The target is a bacterial carboxymuconolactone decarboxylase-like domain-containing protein.

Target sequence: MNYAKISPKIMNPLYKCYDEIQKCELDQSLILLVEMRTSQINGCAYCCRLHAEMGRKLGIEEEKLDKLPGWFNSRIYNQKEVLALEWCEALTIGLRDKDLNDLRERLEELFSEKELVDLTSAISVMNALNRMAISIGDHS

Starting antibody Fv, with heavy (HC) and light (LC) chains each numbered sequentially: VH: QVQLVQSGAEVKKPGASVKVSCKASGYNPKLKNMHWVRQAPGQGLEWMGRINLKRNEVKYAPRLQDRVTMTRDTSTSTVYMELSSLRSEDTAVYYCARTEGLSFAYWGQGTTVTVSS VL: DVVMTQSPLSLPVTLGQPASISCKSSQSSGRYYSYRYLNWFQQRPGQSPRRLIYWADKRASGVPDRFSGSGSGTDFTLKISRVEAEDVGVYYCMQSLGYEYTFGQGTRLEIK

Predicted complex (target, then binder):
Amino acid sequence: MNYAKISPKIMNPLYKCYDEIQKCELDQSLILLVEMRTSQINGCAYCCRLHAEMGRKLGIEEEKLDKLPGWFNSRIYNQKEVLALEWCEALTIGLRDKDLNDLRERLEELFSEKELVDLTSAISVMNALNRMAISIGDHS
Amino acid sequence: QVQLVQSGAEVKKPGASVKVSCKASGYNPKLKNMHWVRQAPGQGLEWMGRINLKRNEVKYAPRLQDRVTMTRDTSTSTVYMELSSLRSEDTAVYYCARTEGLSFAYWGQGTTVTVSS
Amino acid sequence: DVVMTQSPLSLPVTLGQPASISCKSSQSSGRYYSYRYLNWFQQRPGQSPRRLIYWADKRASGVPDRFSGSGSGTDFTLKISRVEAEDVGVYYCMQSLGYEYTFGQGTRLEIK
Repeated sequence: MNYAKISPKIMNPLYKCYDEIQKCELDQSLILLVEMRTSQINGCAYCCRLHAEMGRKLGIEEEKLDKLPGWFNSRIYNQKEVLALEWCEALTIGLRDKDLNDLRERLEELFSEKELVDLTSAISVMNALNRMAISIGDHS
Repeated sequence: QVQLVQSGAEVKKPGASVKVSCKASGYNPKLKNMHWVRQAPGQGLEWMGRINLKRNEVKYAPRLQDRVTMTRDTSTSTVYMELSSLRSEDTAVYYCARTEGLSFAYWGQGTTVTVSS
Repeated sequence: DVVMTQSPLSLPVTLGQPASISCKSSQSSGRYYSYRYLNWFQQRPGQSPRRLIYWADKRASGVPDRFSGSGSGTDFTLKISRVEAEDVGVYYCMQSLGYEYTFGQGTRLEIK
């Protein structure tokens, strides 16, 4: 179903939140990587394609985009990127079964409070949009 | 310049407690954790635990969790490590250390604690 | 339980020659946290430890470029390209995985 057309009063604020995240001061290449990885974890094919296109337009190294499903075993990601990817994994897979305190503390050493809120918001909003697209979106 | 200054040497009897202080100066507001590491004579380094100074949250090494307490005094920028039920094997130099970039960037001068009967 | 194993434990080196210290973690890279949280420290006689390398291969500020770190997975190496008299001391690796901050046993470097 075209849920954005059916319920614009609910969906438009969610898209507005996504748009504001794409304009925030946190490194946009970092945001793109976590949005794309979150979409890969959730299995949202449309979201994966969209973010791969956006990543190429942002000039993100093709190798970083290509290796993202296996990021854990690759050394091409810097310290902030690795922590952000660990964060999106933790917030997306089995959240209730994870102790987030240690990872949050590691993030707090590299990210400001505002950056951490913006990063967490990017992952959270992407999960919400992935859920909408996968569950009730058009598959044809 | 970040500096960590620790309290002076202590001599204790088995079964007593010791409380070591670590005062920070030149503090970088991005530094969130204070760690404690000890070193027995002629031996290596052993992590004891850490306190998150912003959230006042602690995590201790499992081997020590029943005997160690870490606290803070934000008004004096001081962290305390208390080790109770002291044994002779607790004789060591006790260091405070702070992380920056996820690594122990700053170390105190060390506090010698001697436990003898 | 994470165990960090260093070799050699004693390393006599001729002044001006290279030195290499190995560190092996008992934890595999298949755990939740990156194995990149590997650090190296130097402790000169009578002094507190000093950070040399973090993130497996990043030199800390003020550390001479003759020090380098490398490795991945469970196997890591600290290299000194040309040993100087001031390099005498004990070298420790450390890895943090979850709440476990584990040091190796140390490698004593001495000039011969």

Every structure and outcome we discuss comes from computer prediction, not from measurement.

## Trial 1

We begin with four swaps: HC L102V and LC Y32T, W55Y and G98L. The result is expected to be a much weaker binder than its parent, the starting design. In the parent, HC L102 rests against the target's L83, R106 and E109, and LC W55 covers its Q79 and V82. Shrinking both may loosen that fit, but the variant has no reliable placement for us to inspect.

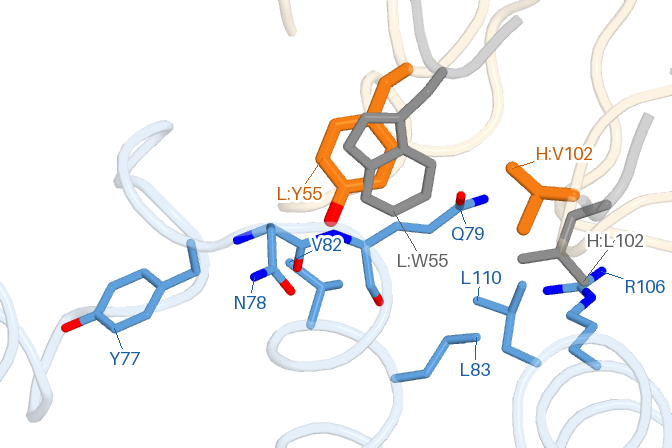
LC W55Y and HC L102V, old side chains gray and new ones orange, with target residues including Q79, V82, L83 and R106 in blue. The close-ups each come from a single predicted structure, whose polar contacts are dashed; only those that persist from model to model count as bonds in the text.

## Trial 2

HC R55Q and T99R, with LC Y35T and Y54N, are predicted to weaken binding. HC T99 hydrogen-bonds to the target's E109, whereas arginine pairs with target E105 and approaches the positive R106. HC N33 and L102 also lose contacts with E109, so the new salt bridge may not repay the disruption.

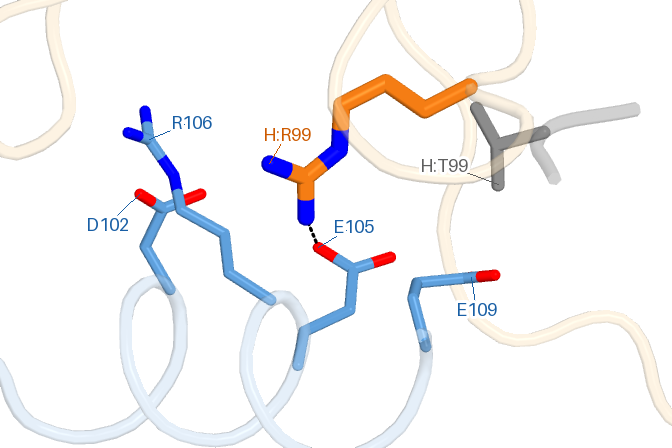
HC T99R among the target's D102, E105, R106 and E109.

## Trial 3

Pair HC L102I with LC Y99M, and predicted binding weakens sharply. Isoleucine branches closer to the backbone than leucine, and methionine lacks the hydroxyl of a tyrosine that hydrogen-bonds to the target's D102 backbone. Either could matter, but the modelled complex is too uncertain to tell.

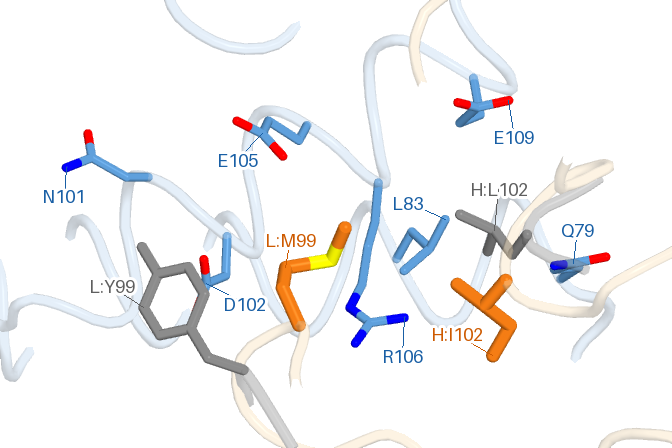
HC L102I and LC Y99M near the target's L83, D102, R106 and E109.

## Trial 4

HC N33I and LC Y35D together are predicted to strengthen binding, and this design becomes the parent. HC position 33 trades a hydrogen bond to target E109 for packing against E105. Nearby, HC R50 and K59 gain salt bridges to target D102. LC position 35 only grazes the target before and after, which points toward the heavy chain, although neither swap is tested alone.

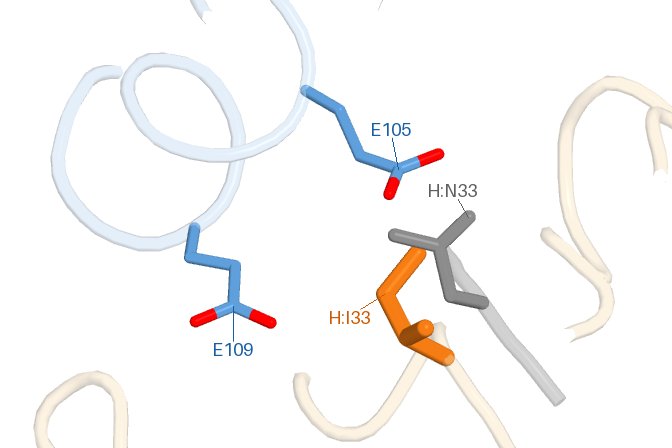
HC N33I beside the target's E105 and E109.

## Trial 5

With HC T99A and L102I, we expect a weaker binder. Alanine cannot keep threonine's hydrogen bond to target E109. The leucine lies against the target's L83, R106, E109 and L110, but as the antibody shifts, isoleucine keeps only the R106 packing and adds a backbone hydrogen bond to Q79. Both losses plausibly contribute.

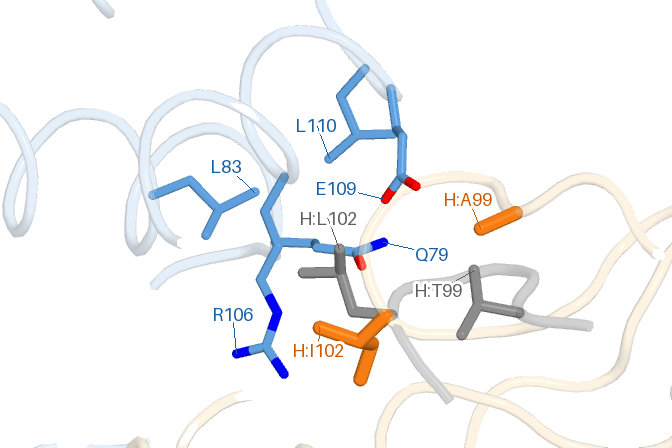
HC L102I and T99A with the target's Q79, L83, R106, E109 and L110.

## Trial 6

Next come HC I33L and R50H with LC S34R and Y37N, a set predicted to weaken binding. HC R50's salt bridges to target D102 and E105 give way to a hydrogen bond with E105. Asparagine also loses LC Y37's hold on target E86 and R106. LC R34 forms a salt bridge to E86, apparently too little compensation.

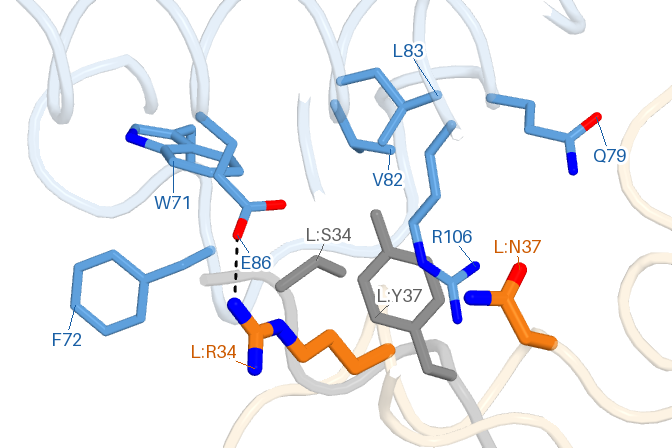
LC Y37N and S34R near the target's Q79, E86 and R106.

## Trial 7

The variant carrying HC N52T and L102V plus LC Y32W and D57N is expected to be a far weaker binder. These swaps alter HC N52, which hydrogen-bonds to target E105, the well-packed HC L102, and LC Y32, which leans on target E89 and I93. No dependable arrangement emerges, so the cause stays open.

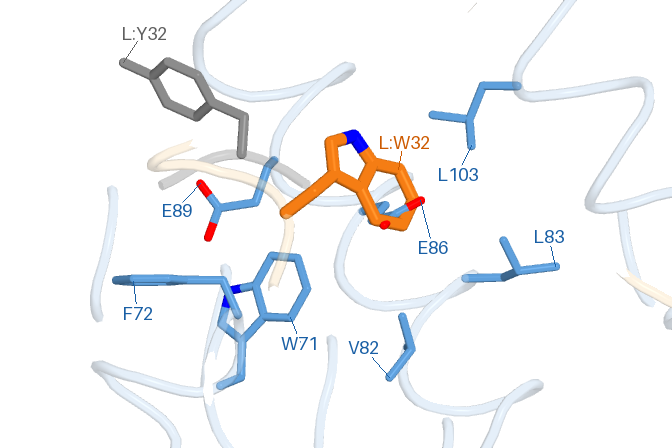
LC Y32W, overlaid on the parent's pose, near the target's W71, F72, E86 and E89.

## Trial 8

Combining HC R55I with LC G30V, D35L and Y99E is predicted to weaken binding greatly. Isoleucine cannot make HC R55's salt bridge to target E108, and LC Y99E puts an acid where tyrosine touches target D102. Repulsion is a reasonable guess, though we have no trustworthy structure to check.

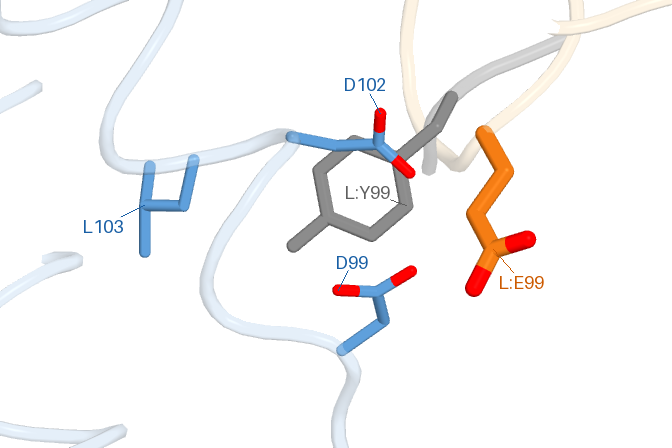
LC Y99E, overlaid on the parent's pose, beside the target's D99, D102 and L103.

## Trial 9

Now take LC S34I and Y101W: the prediction is a much weaker binder. LC S34's backbone hydrogen bond to target E86 disappears, and neither new residue finds a lasting contact. The antibody moves, and HC R50 loses its salt bridge to target D102. Added bulk may be disturbing how the loops sit.

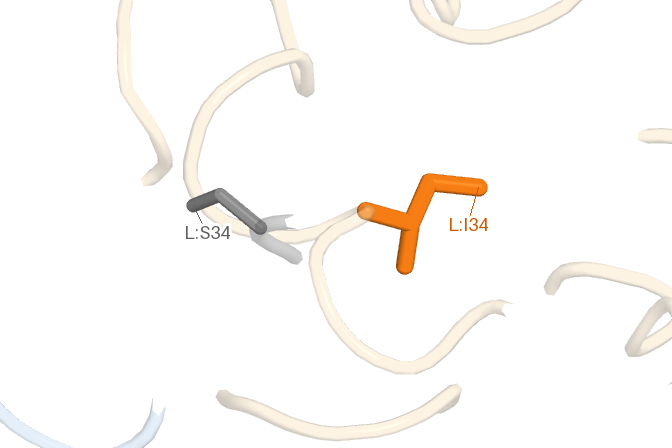
LC S34I, with the parent overlaid on the new pose and no target residue near enough to draw.

## Trial 10

HC L102D joins LC S34Y, Y37W and W55S, and predicted binding falls steeply. Aspartate would bring negative charge beside target E109, serine removes the ring covering target Q79 and V82, and tryptophan replaces a tyrosine hydrogen-bonded to target E86. We infer these liabilities from the parent, since the variant cannot be placed with confidence.

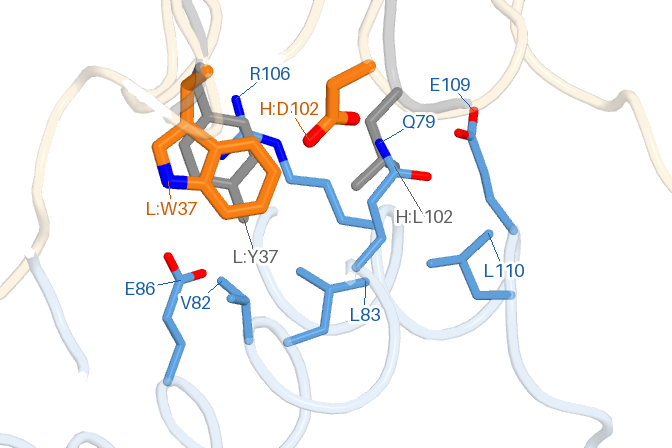
LC Y37W and HC L102D, overlaid on the parent's pose, near the target's L83, E86, R106 and E109.

## Trial 11

HC L102Q with LC Y33H, S34G and Y99R leaves predicted binding about the same, so the parent stays. In a shifted pose, glutamine still lies against target R106, and LC H33 meets target W71, F72 and V82. LC R99 forms salt bridges to target D102 and E105, while HC R50 and K59 lose theirs to D102. Gains and losses seem to cancel.

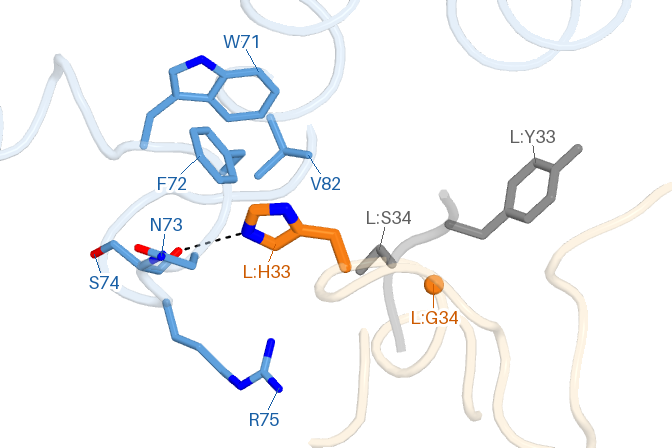
LC Y33H and S34G, with the parent overlaid on the new pose, near the target's W71, F72, S74 and V82.

## Trial 12

HC E57R with LC G30L, Y32S and L97Y is expected to give a stronger binder, and all four swaps carry forward into the new parent. HC E57 sits near the like-charged target E105, whereas arginine forms salt bridges to both E105 and D102. LC position 32 leaves target E89 and I93 to hydrogen-bond with N73 and the F72 backbone, and LC Y33 joins that backbone pairing. LC L30 and Y97 make only glancing contact. The charge reversal and the reseated loop are both plausible causes, and we cannot separate them.

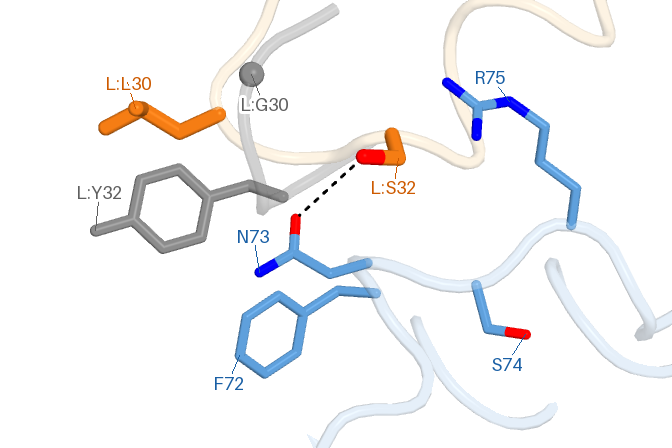
LC Y32S and G30L, with the previous parent overlaid on the new pose, beside the target's F72, N73, S74 and R75.

## Trial 13

For HC R50Y, G101R and L102S plus LC L30Y, the prediction is far weaker binding. Tyrosine reduces HC R50's salt bridges with target D102 and E105 to hydrogen bonds. HC position 101 loses its backbone bond to target Q79, and HC S102 hardly reaches target R106 and E109. The cost may be shared among all three.

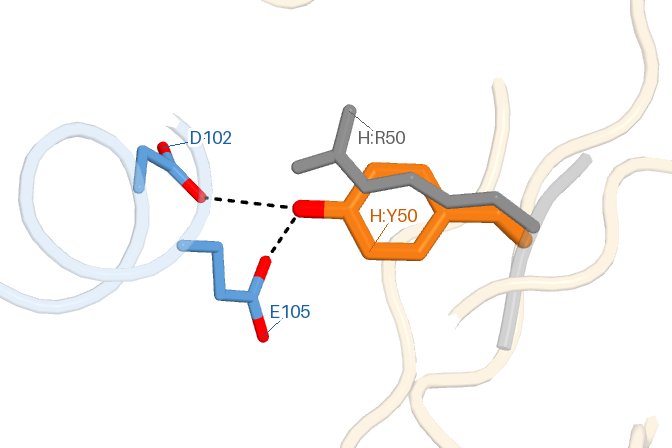
HC R50Y facing the target's D102 and E105.

## Trial 14

Swapping in HC F104P and LC Y33N is predicted to weaken binding. LC Y33 spreads across the target's W71, F72, V82 and E86, which asparagine merely brushes, and neighbouring LC S32 loses its backbone hydrogen bonds. The ring may steady this loop. HC position 104 makes no persistent target contact either way, though proline could act indirectly.

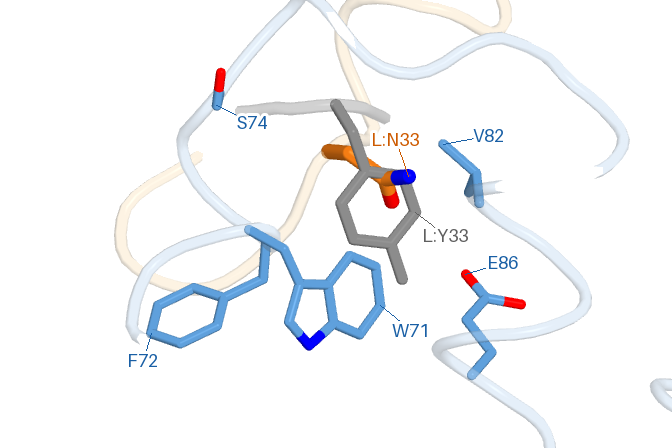
LC Y33N among the target's W71, F72, V82 and E86.

## Trial 15

With HC K32L and LC R31Y, expected binding is essentially unchanged, and we keep the parent. Leucine settles against target E108, which lysine only skims, and tyrosine rests on target F72 just as arginine does. LC S32 exchanges a hydrogen bond to target N73 for contact with R75. It looks like an even trade.

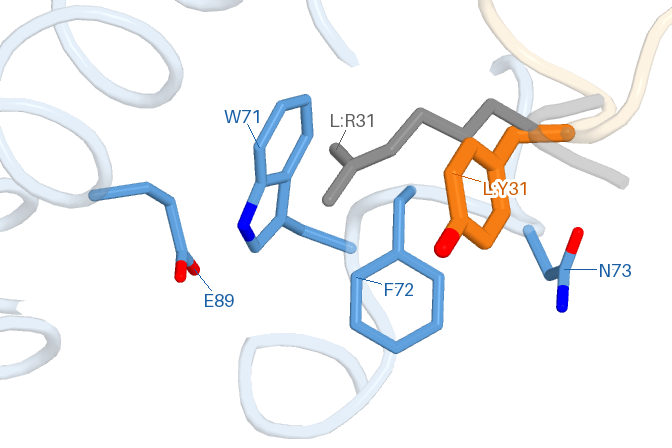
LC R31Y near the target's W71, F72 and N73.

## Trial 16

HC R55Y with LC R31H, S32G and Y33I is expected to make a weaker binder. Glycine gives up LC S32's hydrogen bonds to target F72 and N73. LC I33 holds on to target F72 and V82 but loses W71 and E86. HC Y55 gains hydrogen bonds to target R104 and E108 while forfeiting the E105 salt bridge, so either chain could be responsible.

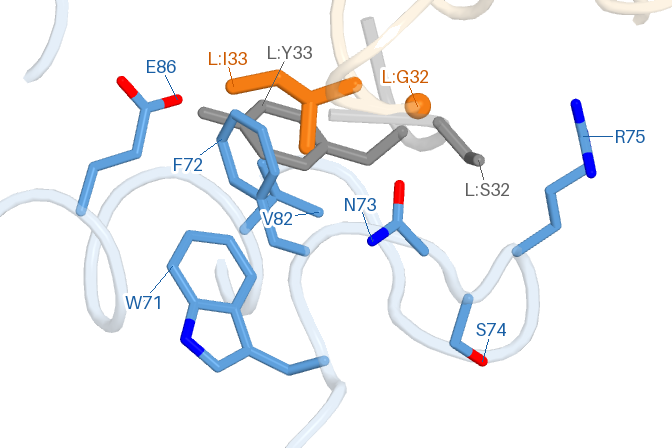
LC Y33I and S32G beside the target's W71, F72, N73, V82 and E86.

## What the predictions favor

The best design is the one from trial 12, carrying HC N33I and E57R and LC G30L, Y32S, Y35D and L97Y. It is expected to be a much stronger binder than the start, with moderate confidence in its modelled interface.

Final sequence: VH: QVQLVQSGAEVKKPGASVKVSCKASGYNPKLKIMHWVRQAPGQGLEWMGRINLKRNRVKYAPRLQDRVTMTRDTSTSTVYMELSSLRSEDTAVYYCARTEGLSFAYWGQGTTVTVSS VL: DVVMTQSPLSLPVTLGQPASISCKSSQSSLRSYSDRYLNWFQQRPGQSPRRLIYWADKRASGVPDRFSGSGSGTDFTLKISRVEAEDVGVYYCMQSYGYEYTFGQGTRLEIK

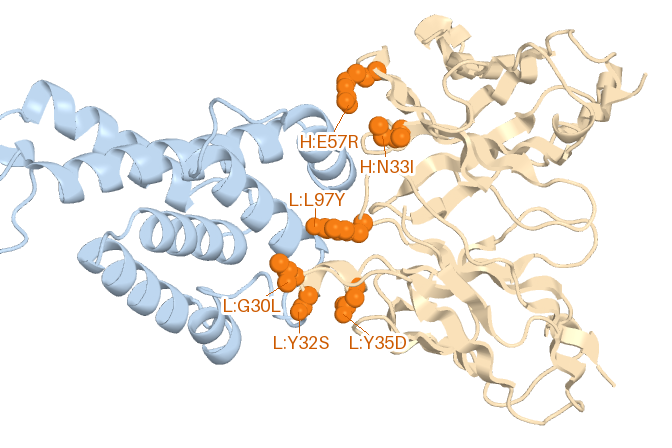
The whole final complex, target pale blue and binder pale orange, with side chains that differ from the start as orange spheres.

So what does this target want? Our swaps always come in groups, so these preferences are inferences. First, the predictions favor positive charge facing its acidic helix: arginines at HC 50, 55 and 57 and lysine at HC 59 around target D102 and E105, with HC K54 reaching target E113. Alongside them, HC I33 supplies nonpolar packing, and the small, polar HC N52 and T99 hydrogen-bond to target E105 and E109, respectively.

Second, they favor glycine at HC 101 by target Q79, and leucine at HC 102 against target R106 and E109. Glutamine, also unbranched near the backbone, is the only replacement for that leucine in a variant that holds level.

Third, they favor a light chain fitted along the target's W71 to R75 loop, with a small hydrogen-bonding serine at LC 32, a broad aromatic at LC 33 and an acid at LC 35 facing R75. The ring of LC W55 covers target Q79 and V82.

The predictions argue against acids facing target D102 and E105, against trimming the aromatics at LC 33, 37 and 55, and against extra bulk at LC 34. And a new salt bridge is unlikely to help if the contacts around it come apart.